# Fitting a helical minibinder to a sulfur carrier protein

An exposed protein surface poses an awkward chemical problem when greasy and charged groups sit side by side. A binder has to cover the hydrocarbon without stranding the charges and hydrogen-bonding groups next to it. Our site, on the molybdopterin synthase sulfur carrier subunit from Pyrodictium, is such a mixture. All structures here are computed, and every verdict on binding is a prediction from a modelled interface, with no measurement behind it.

Target sequence: MPSGRGEKSGYTGQKQLPATLLTHRHPQGGGRHTVPRVKVKLFAIYYEAAGTRELEVDLPEGATVLDLAKLLEEKFPKLRGELVEDGRISEEARVLINGRNIEWLEKEKTKLHDGDVVAFFPPAAGG

Starting binder, 63 residues: PLSREEREWLEREAEAMFRGVMAAARRLGVPVDEAEIRRAFEAARDTRFVYELADRLLARLRQ

Predicted starting complex, target first:
Amino acid sequence: MPSGRGEKSGYTGQKQLPATLLTHRHPQGGGRHTVPRVKVKLFAIYYEAAGTRELEVDLPEGATVLDLAKLLEEKFPKLRGELVEDGRISEEARVLINGRNIEWLEKEKTKLHDGDVVAFFPPAAGG
Amino acid sequence: PLSREEREWLEREAEAMFRGVMAAARRLGVPVDEAEIRRAFEAARDTRFVYELADRLLARLRQ
Repeated sequence: MPSGRGEKSGYTGQKQLPATLLTHRHPQGGGRHTVPRVKVKLFAIYYEAAGTRELEVDLPEGATVLDLAKLLEEKFPKLRGELVEDGRISEEARVLINGRNIEWLEKEKTKLHDGDVVAFFPPAAGG
Repeated sequence: PLSREEREWLEREAEAMFRGVMAAARRLGVPVDEAEIRRAFEAARDTRFVYELADRLLARLRQ
């Protein structure tokens, strides 16, 4: 009677990253709802301001690029005013979702989904 | 395939980033091959490549 085959139930996927915006993730088995989780990539002066190139962020369902940008500014004080201006994504920030520029999506209102990769690039220079 | 509007946007972004890299090289006093850098930006197929190229070039200029 074969029983006791190795089960991988021990890997819950509960590895915490330095994503202090949301520090908790529920390990779930089966088909139930989890919060969307996105990977954020920060480049050049955004990376310098945050002190990290990448982080994972858990978001409420229906969260937008703008919502994410606001959370990043709250998380990293040196980013404040760099990603969000006048309730919109700064015109100087370049934002890609899965390699696609948000200018060709719904801009700051573009909704984010579980597994999305969101990259923030600053301008190369003021000219 | 990119639409006409997407290609025009890509070209504008590539030009903007190229100019930013050249301005940074000038400010830092780093000699660069302008023609080669321009060709690299002009060969970009999407804005991801444009922005990543700019990021890499700027990082190298600051070494």

The target's strands present hydrophobic Phe43, Leu96 and Phe121 alongside Arg94. A loop carries Arg100, Asn101, Glu103 and Trp104, and the tail runs from Pro122 to Gly127. The binder meets them with its first and third helices. Each design is built on, and compared with, the current lead, initially the starting binder.

## Around the target's Arg94 and strands

Glu13Leu/Glu52Arg is predicted to diminish binding sharply. In the current lead, binder Glu13 on the first helix forms a salt bridge with target Arg94, while binder Glu52 on the third rests against target Phe121. Leucine cannot pair with a charge, and arginine reverses the charge at 52. The variant has no reliable docked structure, and either edit could be responsible.

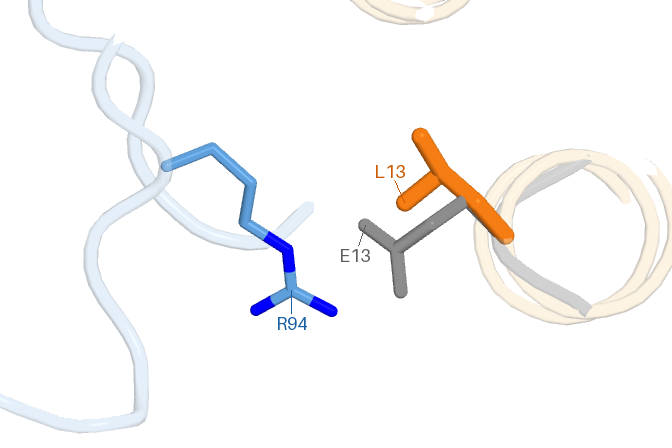
Glu13Leu laid onto the earlier design's pose near target Arg94, with the old side chain gray, the new one orange and target residues blue. Here and below, any dashes link polar atoms that lie close in one sampled model; a bond that most other predictions lack is treated as absent in the text.

Arg48Tyr/Tyr51Ala comes out behind in the prediction. Both positions are on the binder's third helix, where Arg48 lies against target Leu96 and Gly99. Binder Tyr51 touches target Arg94, Leu96 and Phe121 and hydrogen-bonds to Asn101. Alanine gives up both ring and hydroxyl, and a tyrosine at 48 apparently cannot compensate, though the modelled placement is too uncertain to show why.

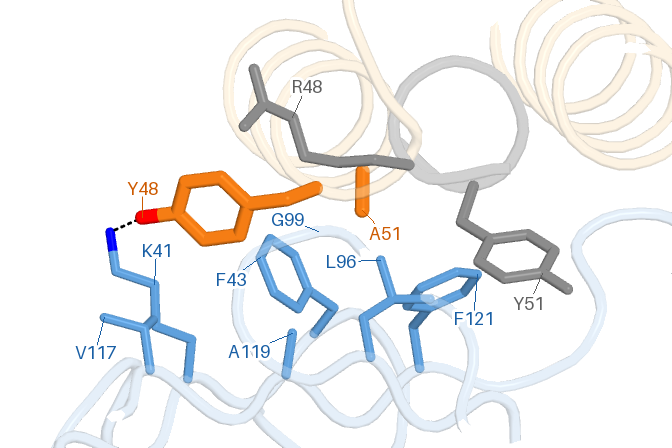
Arg48Tyr/Tyr51Ala with target residues including Phe43, Leu96, Gly99 and Phe121.

Glu13Asp/Glu52Ala is expected to hurt badly. Aspartate keeps the charge that faces target Arg94 but holds it on a shorter arm, while alanine removes most of the side chain that meets target Phe121. The model finds no dependable way to dock this variant, and the pair alone cannot tell us which shortening matters more.

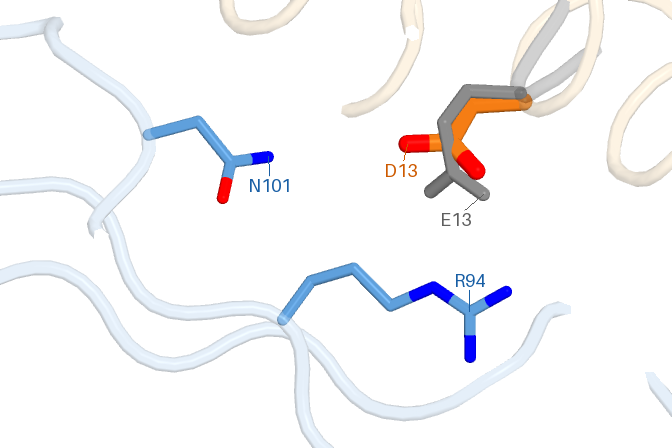
Glu13Asp laid onto the earlier design's pose beside target Arg94 and Asn101.

## From the tail across to Phe43

Arg27Ile is predicted to diminish binding. Arg27, on the binder's first helix, only grazes the target's terminal Gly127, and isoleucine makes no consistent contact with the target. So faint a contact explains little. Arginine may be attracted to the chain's terminal carboxylate, or may simply suit a helix better than branched isoleucine does.

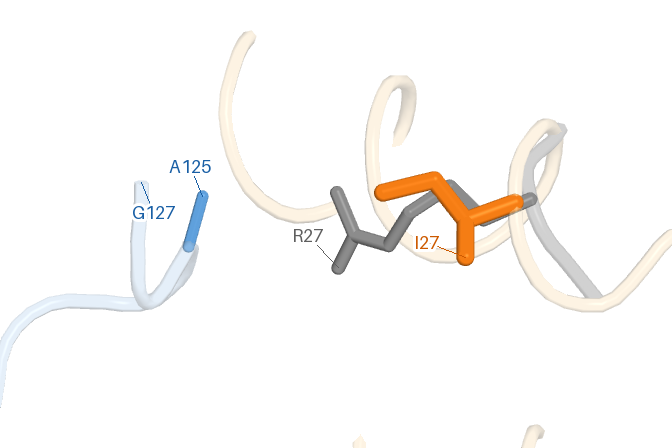
Arg27Ile near target Ala125 and Gly127.

Glu5Ala/Asp55Glu comes out far behind in the prediction. Binder Glu5, early in the first helix, leans on target Trp104. Binder Asp55, on the third, sits against target Phe43 and hydrogen-bonds to the backbone of Ala44. Alanine offers the tryptophan less surface, and glutamate may overshoot a backbone partner that has little freedom to move. With no trustworthy arrangement for the variant, both remain conjectures.

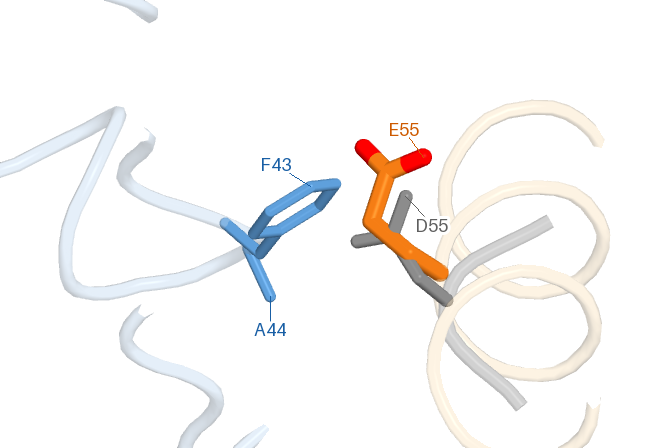
Asp55Glu beside target Phe43 and Ala44.

Glu13Pro is expected to hurt a great deal. The binder loses the carboxylate that pairs with target Arg94, and the complex can no longer be modelled convincingly. Proline also lacks the backbone NH that a helix uses for hydrogen bonding, so this edit may damage the first helix as well as the salt bridge.

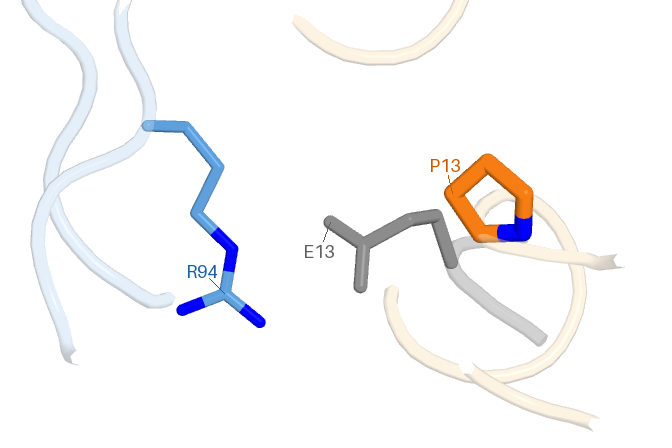
Glu13Pro laid onto the earlier design's pose next to target Arg94.

## The third helix and its partners

With Thr47Glu/Glu52Ala, the design comes out behind in the prediction. Binder Thr47 hydrogen-bonds to target Asn101, and glutamate keeps that bond while fitting more closely against the same residue. Binder Arg62 also gains a salt bridge to target Glu48. Alanine at 52, however, scarcely reaches target Phe121, and that lost coverage could outweigh the gains.

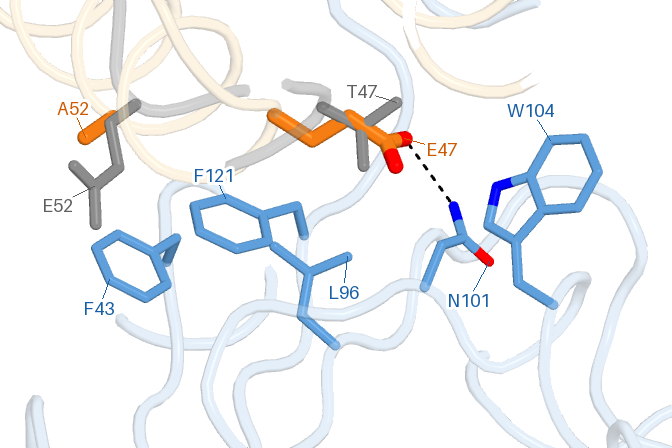
Thr47Glu/Glu52Ala among target Phe43, Leu96, Asn101, Trp104 and Phe121.

Glu8Ala/Arg48Gly is predicted to diminish binding. Binder position 8, on the first helix, has no lasting target contact with either side chain. At 48, arginine's contact with target Leu96 and Gly99 gives way to a glycine that merely brushes them and Phe121. Elsewhere, binder Glu52 picks up target Phe43, while binder Trp9 loses target Glu103. Glycine is the likelier culprit, since it removes packing surface and tends to loosen helices, but it is not tested alone.

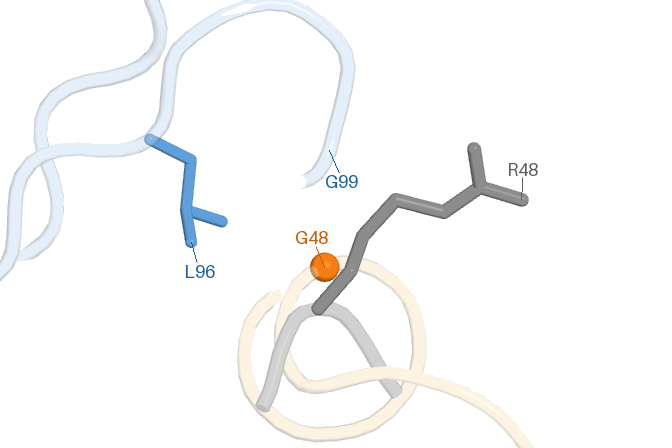
Arg48Gly opposite target Leu96 and Gly99.

Glu52Phe/Asp55Leu is expected to hurt. The original binder acids lie against target Phe121 and Phe43 respectively, so hydrophobic replacements might seem a natural match. Yet leucine cannot reproduce Asp55's hydrogen bond to the backbone of target Ala44, and phenylalanine needs more room than glutamate. The variant's docking is uncertain, leaving both explanations open.

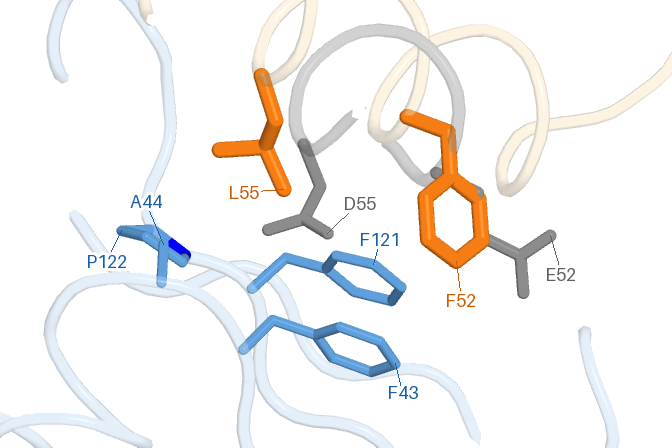
Glu52Phe/Asp55Leu with target Phe43, Ala44, Phe121 and Pro122.

## Arg94 and the neighboring Trp104 loop

On its own, Glu13Asp is predicted to diminish binding severely. The binder keeps its negative charge and loses just one methylene, yet no credible complex emerges. The salt bridge to target Arg94 therefore seems to depend on glutamate's reach, although aspartate's weaker preference for helices may contribute. This edit is also enough to account for the setback with Glu13Asp/Glu52Ala.

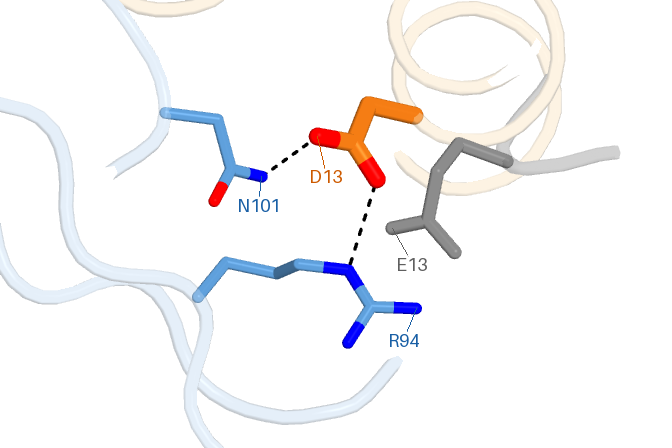
Glu13Asp near target Arg94 and Asn101.

Glu5Phe comes out behind in the prediction. The binder's glutamate lies against target Trp104, whereas phenylalanine hardly meets it. Two aromatic rings pack well only if the backbone puts them at a suitable distance and angle. A flexible side chain may find the tryptophan more easily from this position.

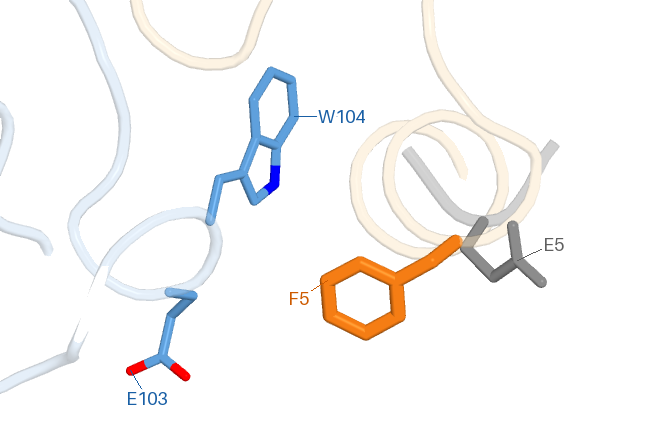
Glu5Phe beside target Glu103 and Trp104.

Tyr51Ile is expected to hurt greatly. The binder's tyrosine spans target Arg94, Leu96 and Phe121, with a hydrogen bond to Asn101. Isoleucine is hydrophobic too, but it is shorter and has neither a flat face nor a polar tip, and the model cannot settle on a placement for it. As with alanine here, losing the ring's broad coverage is a plausible cause.

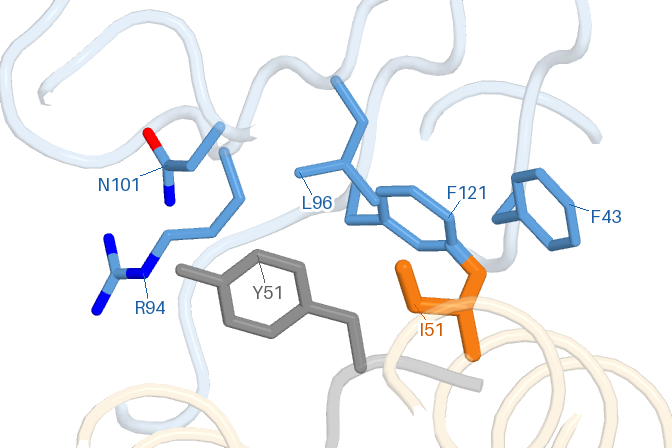
Tyr51Ile surrounded by target Phe43, Arg94, Leu96, Asn101 and Phe121.

Taken alone, Thr47Glu is predicted to boost binding. The longer binder side chain retains the hydrogen bond to target Asn101 and adds packing against it, which seems to outweigh the loss of binder Tyr51's bond to that residue. The result also points to Glu52Ala as the costly half of the earlier Thr47Glu/Glu52Ala pair. This design becomes the current lead.

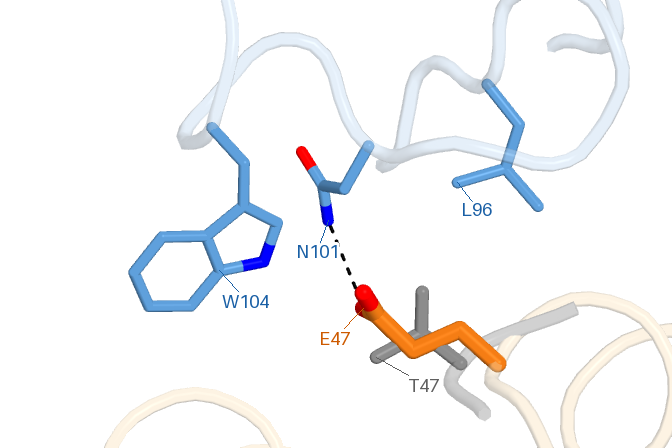
Thr47Glu with target Leu96, Asn101 and Trp104.

Trp9Tyr/Glu47Ser is expected to hurt. On the binder's first helix, tyrosine covers target Glu103 and Trp104 just as tryptophan does. Serine at 47 touches target Leu96 but gives up both the bond and the packing with Asn101. Binder Tyr51 regains its bond to that asparagine, and binder Glu13 adds packing on target Arg94, evidently without making up the difference. The contacts cast more suspicion on serine, though the edits come together.

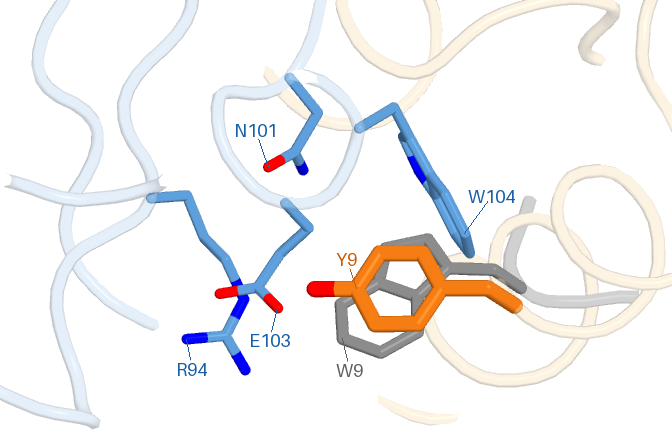
Trp9Tyr near target Arg94, Asn101, Glu103 and Trp104.

## The backbone of the target's tail

Met17Tyr comes out far ahead in the prediction. In the current lead, this methionine on the binder's first helix rests on target Pro123 and Ala124. Tyrosine preserves that packing and adds hydrogen bonds to the backbone of target Pro122 and Ala124. Proline and alanine have no polar side chains, but their backbone still offers partners, and a ring tipped with a hydroxyl probably succeeds by serving both kinds of surface. The current lead now carries Met17Tyr along with Thr47Glu.

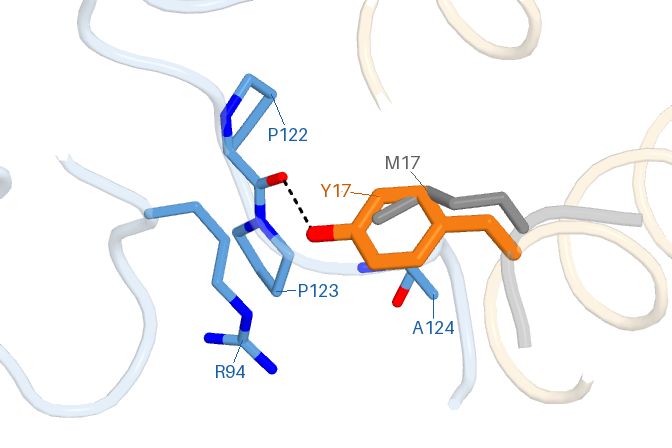
Met17Tyr with target Arg94, Pro122, Pro123 and Ala124.

## The stretch from Leu96 to Trp104

Glu6Val/Arg48Leu is predicted to diminish binding markedly. Binder Glu6, on the first helix, forms a salt bridge with target Arg100 and touches Trp104, while binder Arg48 lies on target Leu96. Leucine looks a reasonable partner for another leucine, but valine cannot sustain the salt bridge. The variant yields no reliable complex, so the blame cannot be divided.

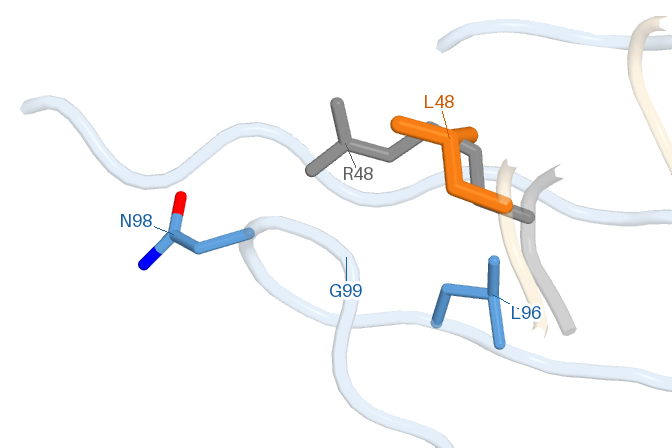
Arg48Leu near target Leu96, Asn98 and Gly99.

Glu47Tyr/Arg48Tyr comes out well behind in the prediction. In the current lead, binder Glu47 hydrogen-bonds to target Asn101 and Trp104 and nestles against the former, with binder Arg48 next door on target Leu96. Adjacent bulky rings may crowd this stretch, and the carboxylate that accepts those bonds is gone. Crowding is only a guess, since the variant does not dock convincingly.

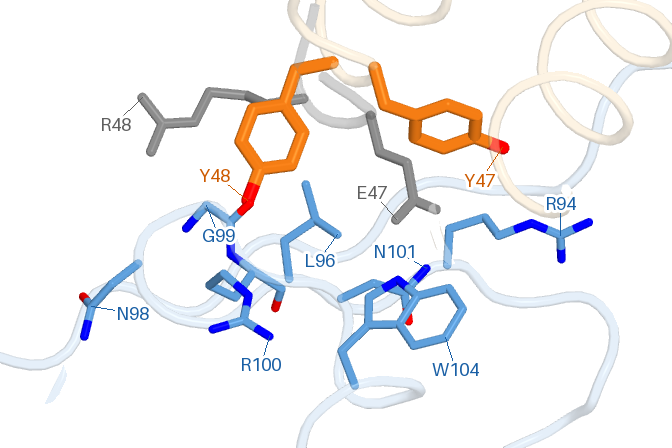
Glu47Tyr/Arg48Tyr laid onto the earlier design's pose near target Leu96, Gly99, Arg100, Asn101 and Trp104.

Glu5Arg/Trp9Tyr is expected to help. Binder position 5 still lies against target Trp104, and position 9 still covers Glu103 and Trp104. Binder Tyr51 recovers its hydrogen bond to target Asn101, while binder Arg62 loses its salt bridge to target Glu48. These shifts do not clearly explain the gain. Arginine is flexible and could interact favorably with the tryptophan ring or the acidic Glu103, but neither edit can be credited separately. Both are kept.

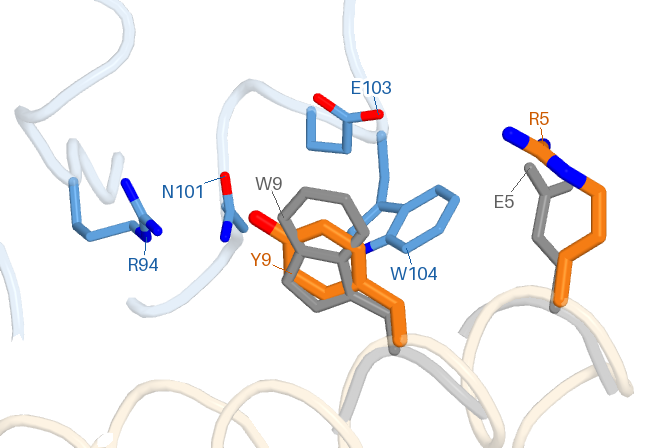
Glu5Arg/Trp9Tyr with target Arg94, Asn101, Glu103 and Trp104.

## The whole interface

The best design overall is Glu5Arg/Trp9Tyr/Met17Tyr/Thr47Glu. It comes out far ahead of the starting binder in the prediction, with a confidently modelled interface.

Final sequence: PLSRREREYLEREAEAYFRGVMAAARRLGVPVDEAEIRRAFEAARDERFVYELADRLLARLRQ

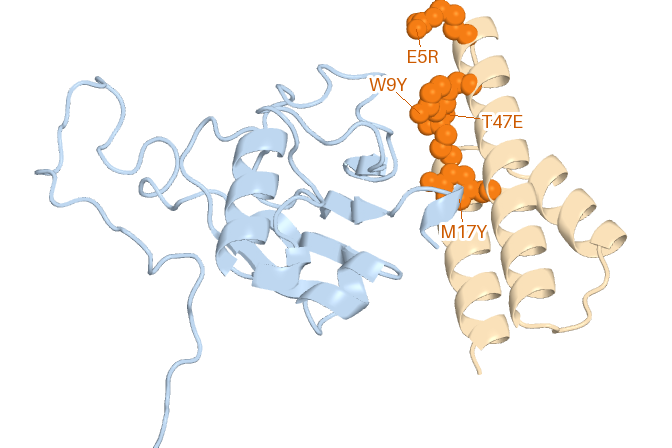
The final complex, with the target pale blue, the binder pale orange and side chains that differ from the start shown as orange spheres.

The predictions favor side chains that combine packing with a well-placed polar group. The clearest cases are binder Tyr17, against the backbone of the target's tail, and binder Tyr51, across target Arg94, Leu96 and Phe121. They also favor glutamate's charge and length at binder position 13, facing target Arg94, and at 47, facing target Asn101 and Trp104. Binder Glu52 appears to need enough side chain to reach target Phe121.

Other preferences rest on paired edits and are less certain. They include binder Arg5 and Tyr9 around target Trp104, an acid at 6 for target Arg100, arginine at 48 over target Leu96, and the short Asp55 at the backbone of target Ala44. Binder Leu58 and Arg62 meet target Gly127 in the final model, but neither is tested.

The predictions argue against shortening the acid at 13, removing the ring at 51, or putting proline or glycine into the contacting helices. They also discourage trading charged residues for hydrophobic ones merely because a greasy neighbor is close: on this surface, the favored designs cover the hydrocarbon while keeping partners for the polar groups beside it.